The starting design is a nanobody set against a bacterial pyridoxamine 5'-phosphate oxidase N-terminal domain-containing protein. Every structure and binding outcome here is computed, and none is measured.

The target sequence is MNLYELFQQPGLGVMATAAPDGSVNTAVYARPHLIDETTLVWGMTDGRTVRNIARNPHASFLFKAGTPGFSGVRLALELIRTEEEGEMLAHIKENAETLVGPGTGNAVTHAAWFRVVEVRPLI

The nanobody starts as QLQLVESGGGLVQAGGSLRLSCTASGSNYDMGWFRQGPGKEREFVAYIRSIGGRTYYADSVKGRFTISRDNAKNTLYLQMNSLKSEDTAVYYCAADLYSGNLAEKVWGKGTRVTVSS

This is the structural model for those sequences.
């Protein structure tokens, strides 16, 4: 199952990031916007994930599909850039308004673009 | 609330062509087509992104099917050529909504395609 097919499914995602001193953070993230086979985008609030990747571009994303069993993936990621304005961020903000409710788009302050460095099976 | 309505399904002979349409109540969504054949699980067919319009296809339909959209009409299309009996399925339109830590796929009710030999 390739990434396009995998990310058509609902599931639980966890983004892992680290500060320069090695302290680790995890946060819940949905499946990403899959731009191409090696390029992913997430919308992010102004929280620890955003602050970590600003100082340490490495991240790990674990995704477990919602189906029974251990369908999923572990991705090693490297930050390409973050955007605090532009078409992608505006798209994600509008989606948040529709999905969650009025005013929620304002909390999404960054669109973070990542390169997929390595794809590993979930287990 | 986002609503999706498919149309264009029907009976067609193998080797023939058919065009499916999906009308959405808005246009700012990544969208795709999925299908479910008799006794099978729903499978991915084609996908088009809202921004940039990049398209993606399942290997089984690549070269035969073309996904496109008309944002002025809020309509997604699937042009299906060189149809085979294994393309017989209910075809579903879907739209993706993302907010970072939440994502949801909204489904249409489906349109039936039957390919006879």

Numbering runs sequentially along each chain, without an antibody scheme. The binder's third loop, around positions 96 to 105, lies between the target's Ala30 to His33 stretch and the helix carrying Asn95 and Leu99. Binder Asn28 and Ile51 meet that helix near His91, while binder Phe34 and Tyr56 rest on target Gln8 and Tyr4. Mutations are always in the binder, and the residues they contact are the target's.

Does predicted binding go up, down or stay flat with arginine 49 to glycine, tyrosine 98 to phenylalanine and serine 99 to glycine? The arginine rests on Ile35, the tyrosine on Arg31 and His33, and the serine on Ala96. It goes down, and no reliable pose emerges. The glycines may sacrifice packing and add flexibility.

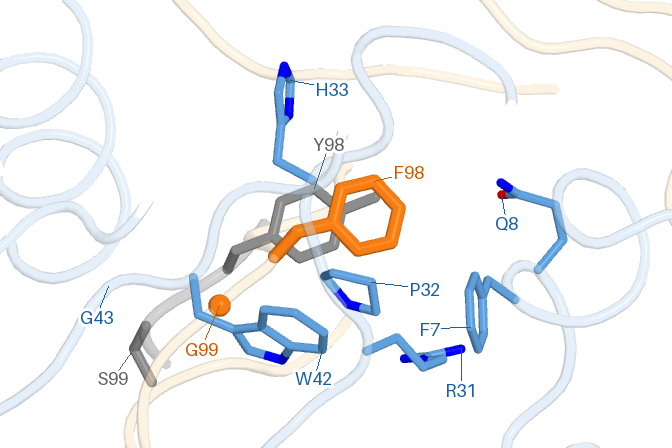
Tyrosine 98 to phenylalanine and serine 99 to glycine, with old side chains gray, new ones orange, and target residues including Arg31 and His33 blue. Each close-up shows one of several predicted models, with close polar atoms joined by dashes; the description keeps to bonds found in a majority of the models.

Is alanine 103 to phenylalanine worse at binding the target? The alanine sits against Arg31. Yes, it is predicted to be worse, with an uncertain pose. The ring probably needs more room than this spot offers.

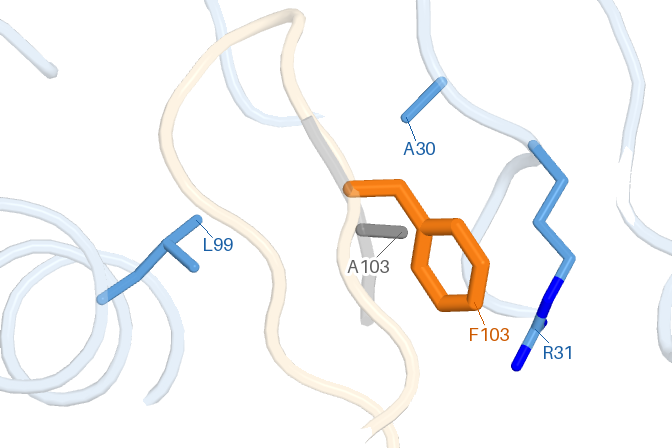
Alanine 103 to phenylalanine, beside target Ala30, Arg31 and Leu99.

Is it true that arginine 54 to serine, tyrosine 98 to isoleucine and glycine 100 to valine would impair recognition? The arginine grazes Ile35 and Asp36, the tyrosine lies on Arg31 and His33, and the glycine shares a backbone hydrogen bond with Ala30. True, modelled recognition suffers. Without a dependable pose, the contacts cannot say why.

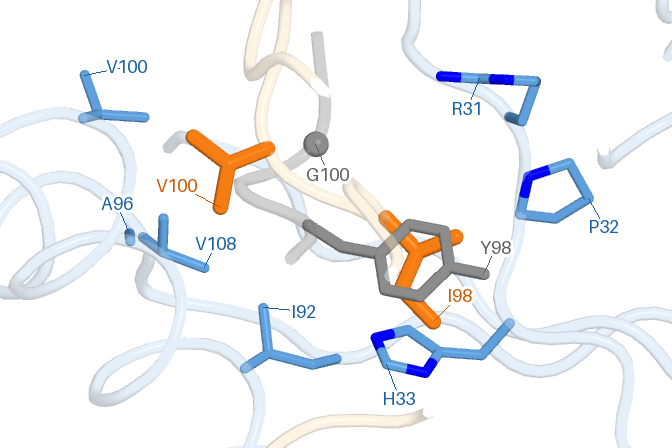
Tyrosine 98 to isoleucine and glycine 100 to valine, near target Arg31, His33 and Val108.

Does asparagine 101 to histidine make a worse binder? The asparagine only brushes Val28, Tyr29 and Ala30. No, it is predicted to be better, and becomes the parent sequence. Histidine hydrogen-bonds to the Val28 backbone and leans on Tyr29, so its longer reach seems useful.

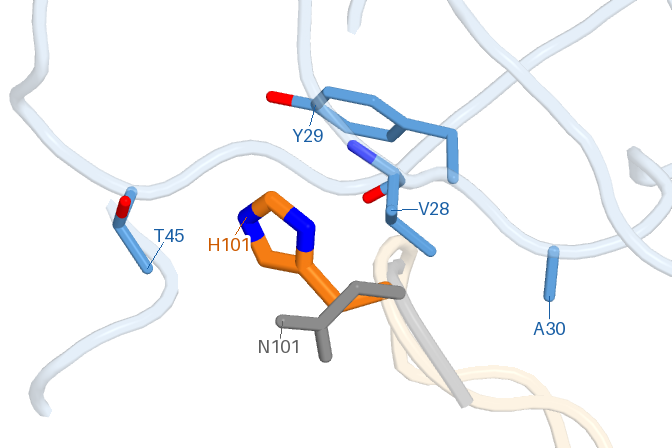
Asparagine 101 to histidine, beside target Val28, Tyr29 and Ala30.

Does binding drop with leucine 97 to threonine, tyrosine 98 to asparagine and histidine 101 to phenylalanine? The leucine covers Asn95, Thr98 and Leu99, the tyrosine spans Arg31 to His33, and the histidine holds Val28 and Tyr29. Yes, predicted binding drops sharply. The pose is unresolved, but less nonpolar packing and a lost hydrogen bond are plausible costs.

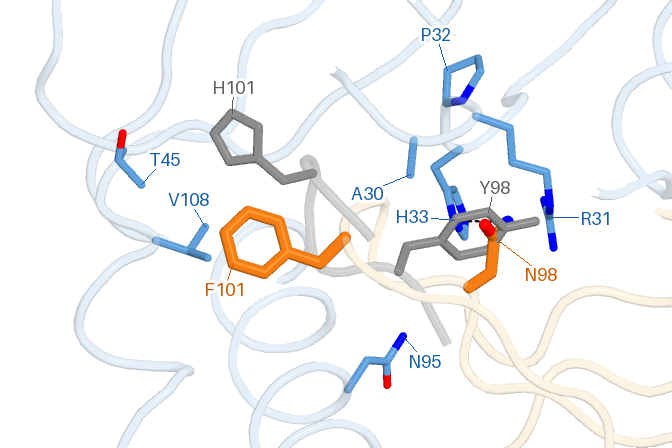
Tyrosine 98 to asparagine and histidine 101 to phenylalanine, near target Arg31, His33 and Asn95.

Does histidine 101 to arginine, replacing the partner of Val28 and Tyr29, raise binding? It doesn't; predicted binding is flat, and histidine stays. Arginine keeps the Tyr29 packing and bonds backbone to backbone with Ala30, while binder Tyr29 gains a hydrogen bond to target Thr98. These may offset the lost Val28 bond.

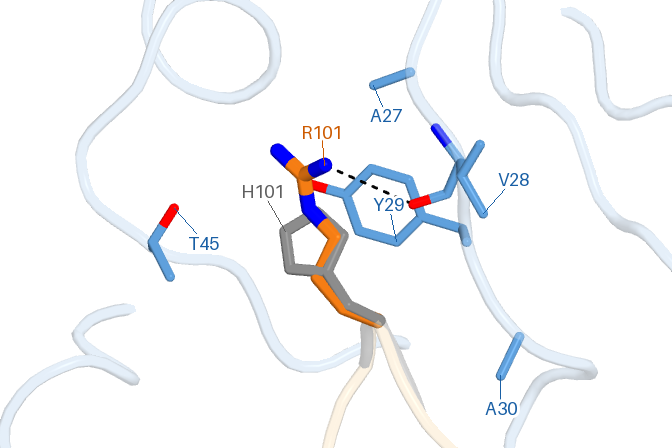
Histidine 101 to arginine, beside target Val28, Tyr29 and Ala30.

Which way does binding move with arginine 49 to glycine, glutamate 104 to arginine and lysine 105 to arginine? The old residues respectively engage Leu34 and Ile35, lean on Leu99, and hydrogen-bond to Gln8. The prediction is down. Both new arginines keep those partners, but the glycine makes no steady contact, binder Tyr56 loses its bond to Ile35, and some packing on Arg31 and Pro32 disappears. Position 49 is the likeliest cause, though it is not tested alone.

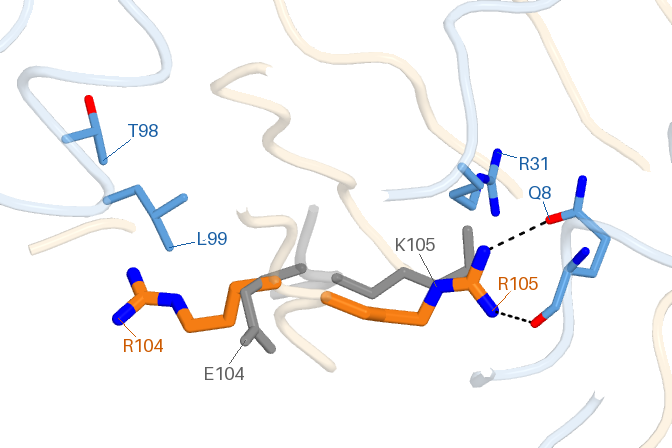
Glutamate 104 to arginine and lysine 105 to arginine, near target Gln8, Arg31 and Leu99.

Is a design with leucine 97 to alanine, serine 99 to glycine and histidine 101 to asparagine worse than the parent sequence? The first two line the helix from Asn95 to Leu99, and the histidine meets Val28 and Tyr29. Yes, computed binding is far worse, with no settled pose. Shrinking all three probably strips away too much contact.

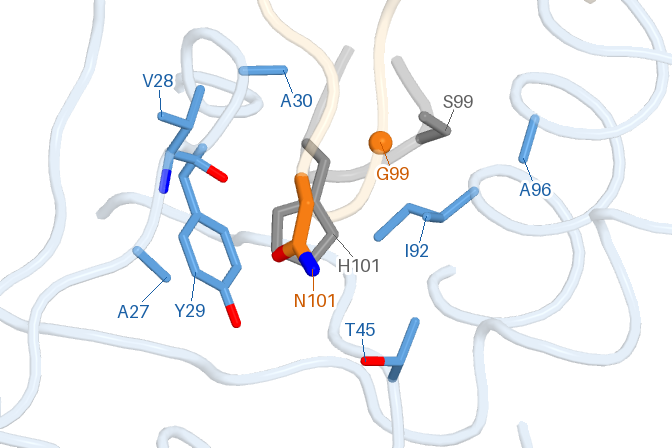
Histidine 101 to asparagine and serine 99 to glycine, near target Val28, Tyr29 and Ala96.

Would arginine 49 to aspartate with alanine 103 to phenylalanine impair recognition? The arginine bonds to the Leu34 backbone and rests on Ile35, and the alanine touches Arg31. It would, severely, in the prediction. No pose is trustworthy, but losing arginine's reach may compound crowding at 103.

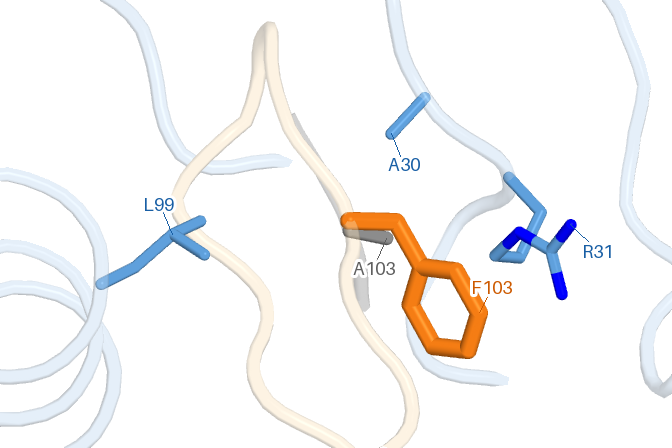
Alanine 103 to phenylalanine, with target Ala30, Arg31 and Leu99.

Is binding worse with glycine 100 to valine and glutamate 104 to valine? The glycine offers only its backbone bond to Ala30, and the glutamate lies against Leu99. No, it is predicted to be better, and both mutations carry forward. Binder Val100 keeps the bond and nestles among target Tyr29, Gly43, Met44 and Val108, though binder His101 leaves Tyr29. Binder Val104 still meets Leu99. Filling a largely nonpolar pocket and removing charge beside a leucine could both help.

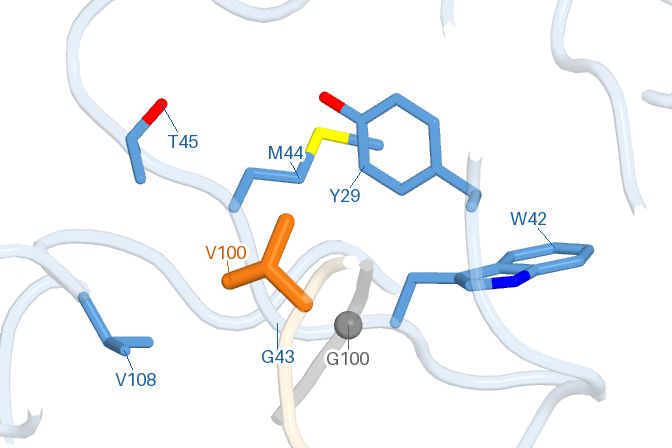
Glycine 100 to valine, among target Tyr29, Gly43, Met44 and Val108.

Does binding fall with tyrosine 98 to isoleucine alone? The tyrosine covers Arg31, Pro32 and His33, and its backbone bonds to Asn95. No, predicted binding climbs, giving a new parent sequence. Isoleucine retains the His33 packing and Asn95 bond and adds a backbone hydrogen bond to His33, perhaps because a smaller side chain lets the loop settle closer. Binder Ile98 and Val100 fare poorly in the earlier design with Ser54, so context evidently matters.

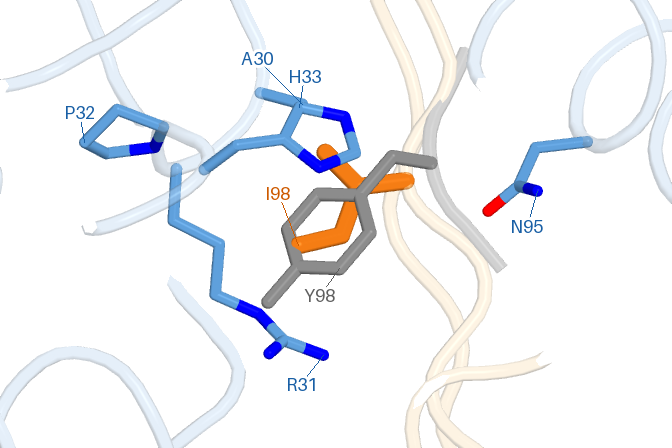
Tyrosine 98 to isoleucine, beside target Arg31, His33 and Asn95.

Do tyrosine 29 to leucine, isoleucine 51 to valine and arginine 54 to aspartate raise binding? The tyrosine skims Thr98, the isoleucine presses on Glu87 and His91, and the arginine grazes Ile35, Asp36 and Glu37. They do in the prediction, and all three are kept. Valine adds Met88, while leucine just brushes His91 and aspartate Ile35. Binder Asp30 gains a hydrogen bond to His91, and binder Tyr56 switches its bond from Ile35 to Asn2. A better fit against the helix is plausible, but no single mutation earns the credit.

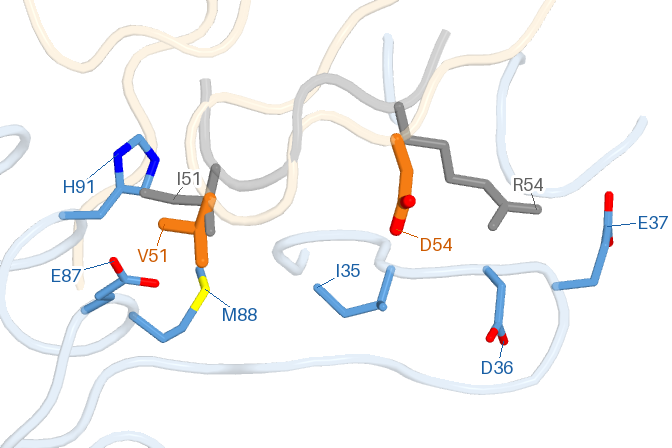
Isoleucine 51 to valine and arginine 54 to aspartate, near target Ile35, Met88 and His91.

Is binding up, down or flat after arginine 49 to asparagine, tyrosine 56 to glutamate and aspartate 96 to glutamine? The arginine meets Ile35, the tyrosine meets Asn2 and Tyr4, and the aspartate forms a salt bridge with Arg31. Predicted binding is far down, and the pose is uncertain. Losing both the charge pair and aromatic packing may explain it.

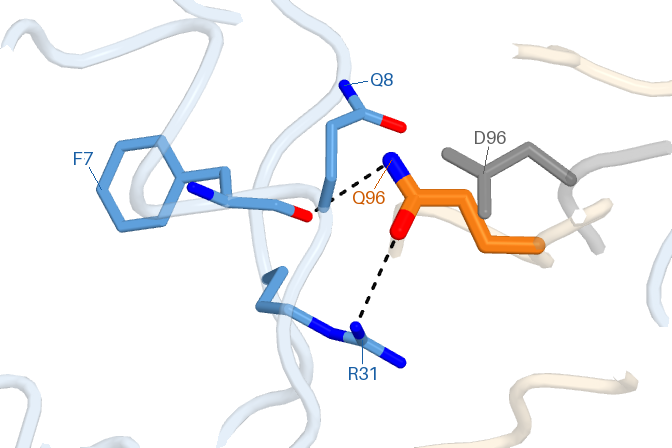
Aspartate 96 to glutamine, beside target Phe7, Gln8 and Arg31.

Is valine 51 to tyrosine worse at binding the target? The valine fits against Glu87, Met88 and His91. Yes, it is predicted to be far worse. Tyrosine loses His91, binder Asn28 loses a hydrogen bond to His91 and its packing on Glu94, and binder Tyr56 releases Asn2, although binder Arg49 regains its Leu34 bond. The bulky ring probably nudges the binder off the helix.

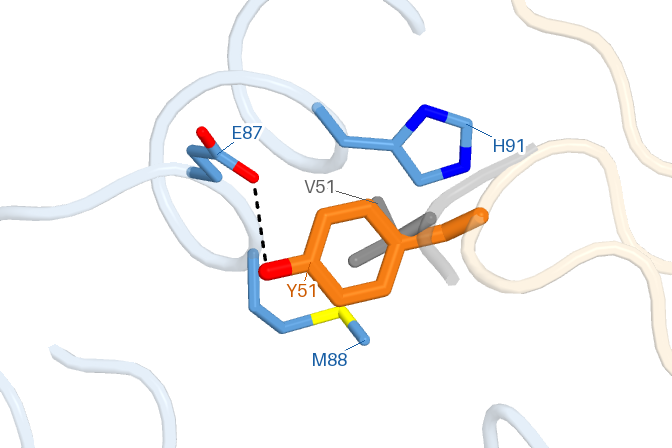
Valine 51 to tyrosine, beside target Glu87, Met88 and His91.

Is it true that valine 104 to aspartate, changing a residue that rests on Leu99, would impair recognition? True, modelled recognition suffers greatly, leaving no reliable pose. Aspartate likely puts charge directly against the leucine, whereas glutamate and arginine can offer it longer hydrocarbon stems.

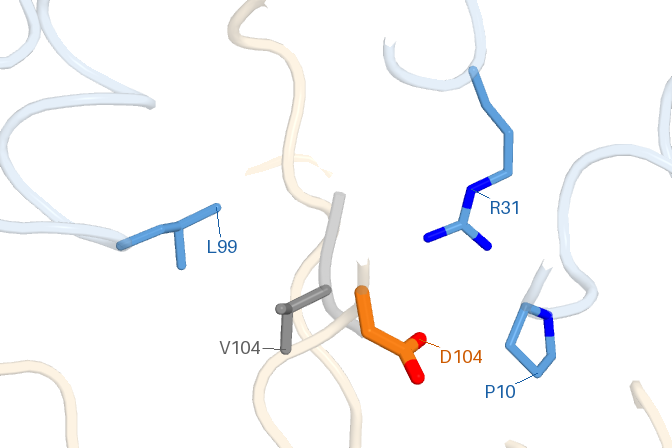
Valine 104 to aspartate, near target Pro10, Arg31 and Leu99.

Do leucine 97 to valine, isoleucine 98 to tyrosine and lysine 105 to arginine make a worse binder? The leucine covers Asn95, Thr98 and Leu99, the isoleucine holds His33 and Asn95, and the lysine bonds to Gln8. Yes, much worse by prediction. The pose is unclear, but undoing the favorable mutation at 98 probably contributes.

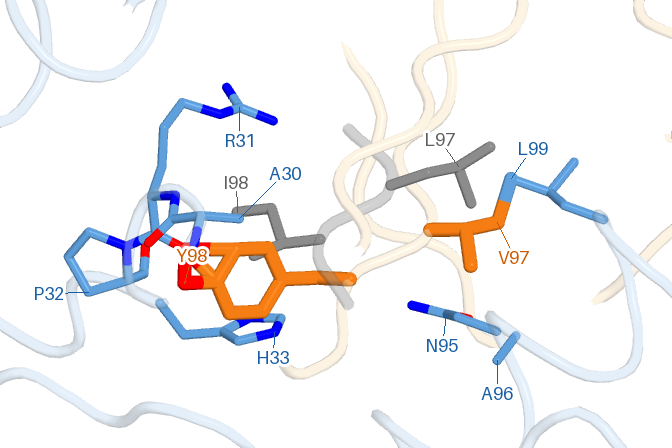
Isoleucine 98 to tyrosine and leucine 97 to valine, near target His33, Asn95 and Leu99.

Does binding drop with asparagine 28 to tyrosine, aspartate 96 to tyrosine and histidine 101 to tryptophan? The asparagine hydrogen-bonds to His91 and Glu94, the aspartate pairs with Arg31, and the histidine bonds to Val28. Yes, computed binding drops steeply, with no credible pose. Large rings probably cannot reproduce those polar links.

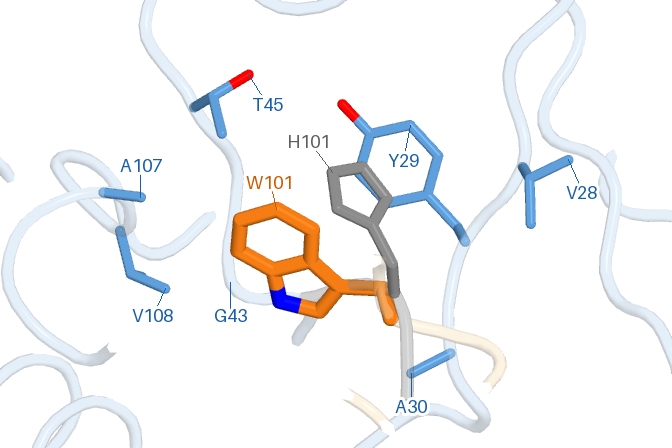
Histidine 101 to tryptophan, near target Val28, Tyr29 and Val108.

Does isoleucine 98 to tyrosine with lysine 105 to asparagine raise binding? The isoleucine engages His33 and Asn95, and the lysine reaches Gln8 while sitting near the like-charged Arg31. It doesn't; predicted binding is much lower, and the pose is doubtful. Any relief from repulsion seems outweighed by restoring tyrosine, shortening the reach to Gln8, or both.

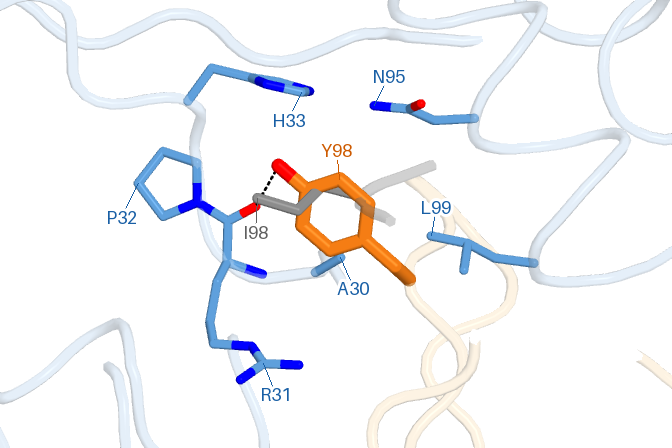
Isoleucine 98 to tyrosine, beside target Arg31, His33 and Asn95.

Does binding rise, fall or hold with leucine 97 to histidine, isoleucine 98 to leucine and serine 99 to threonine? Together the old residues touch His33, Asn95, Ala96, Thr98 and Leu99. Predicted binding falls a long way. No dependable pose shows why, though this closely fitted segment may tolerate little reshaping.

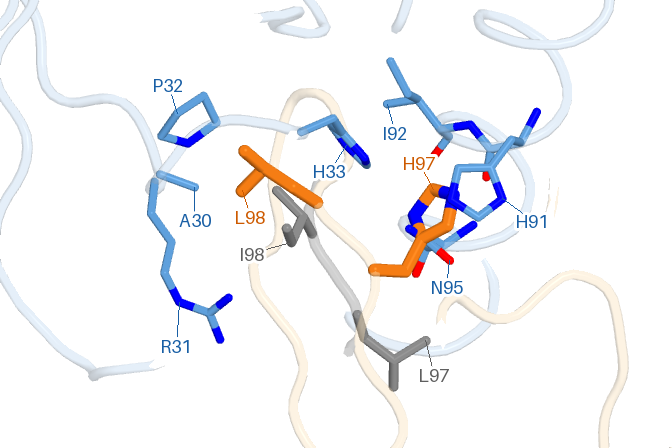
Isoleucine 98 to leucine and leucine 97 to histidine, laid onto the parent sequence's pose near target His33, His91 and Asn95.

The best design overall, predicted to bind far better than the start, is QLQLVESGGGLVQAGGSLRLSCTASGSNLDMGWFRQGPGKEREFVAYIRSVGGDTYYADSVKGRFTISRDNAKNTLYLQMNSLKSEDTAVYYCAADLISVHLAVKVWGKGTRVTVSS

It carries Leu29, Val51, Asp54, Ile98, Val100, His101 and Val104, and its interface is modelled with confidence.

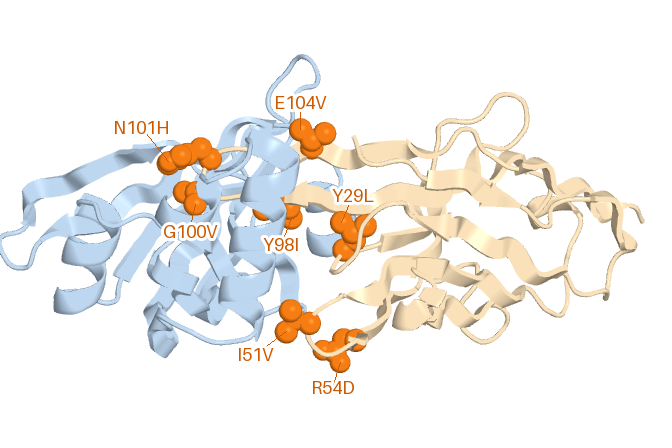
The whole final complex, with the target pale blue, the binder pale orange, and side chains that differ from the start as orange spheres.

What, then, does this target want? The predictions favor a third loop with modestly sized nonpolar side chains: binder Leu97 and Val104 against target Leu99, Ile98 against His33, and Val100 in the pocket by Tyr29 and Met44. Backbone hydrogen bonds from 98 and 100 secure the loop, and Ser99 and Ala103 stay small. Around it, they favor binder Asp96 paired with Arg31, histidine or arginine at 101, Lys105 reaching Gln8, Asn28 and Asp30 bonding to His91, a compact residue at 51, and Arg49 and Tyr56 resting on Ile35 and Tyr4. They disfavor large rings at 51 and 103 and aspartate at 104, and prefer isoleucine to tyrosine at 98. Shortening Arg49 or replacing Asp96 or Leu97 also looks costly, though that evidence comes only from combined mutations.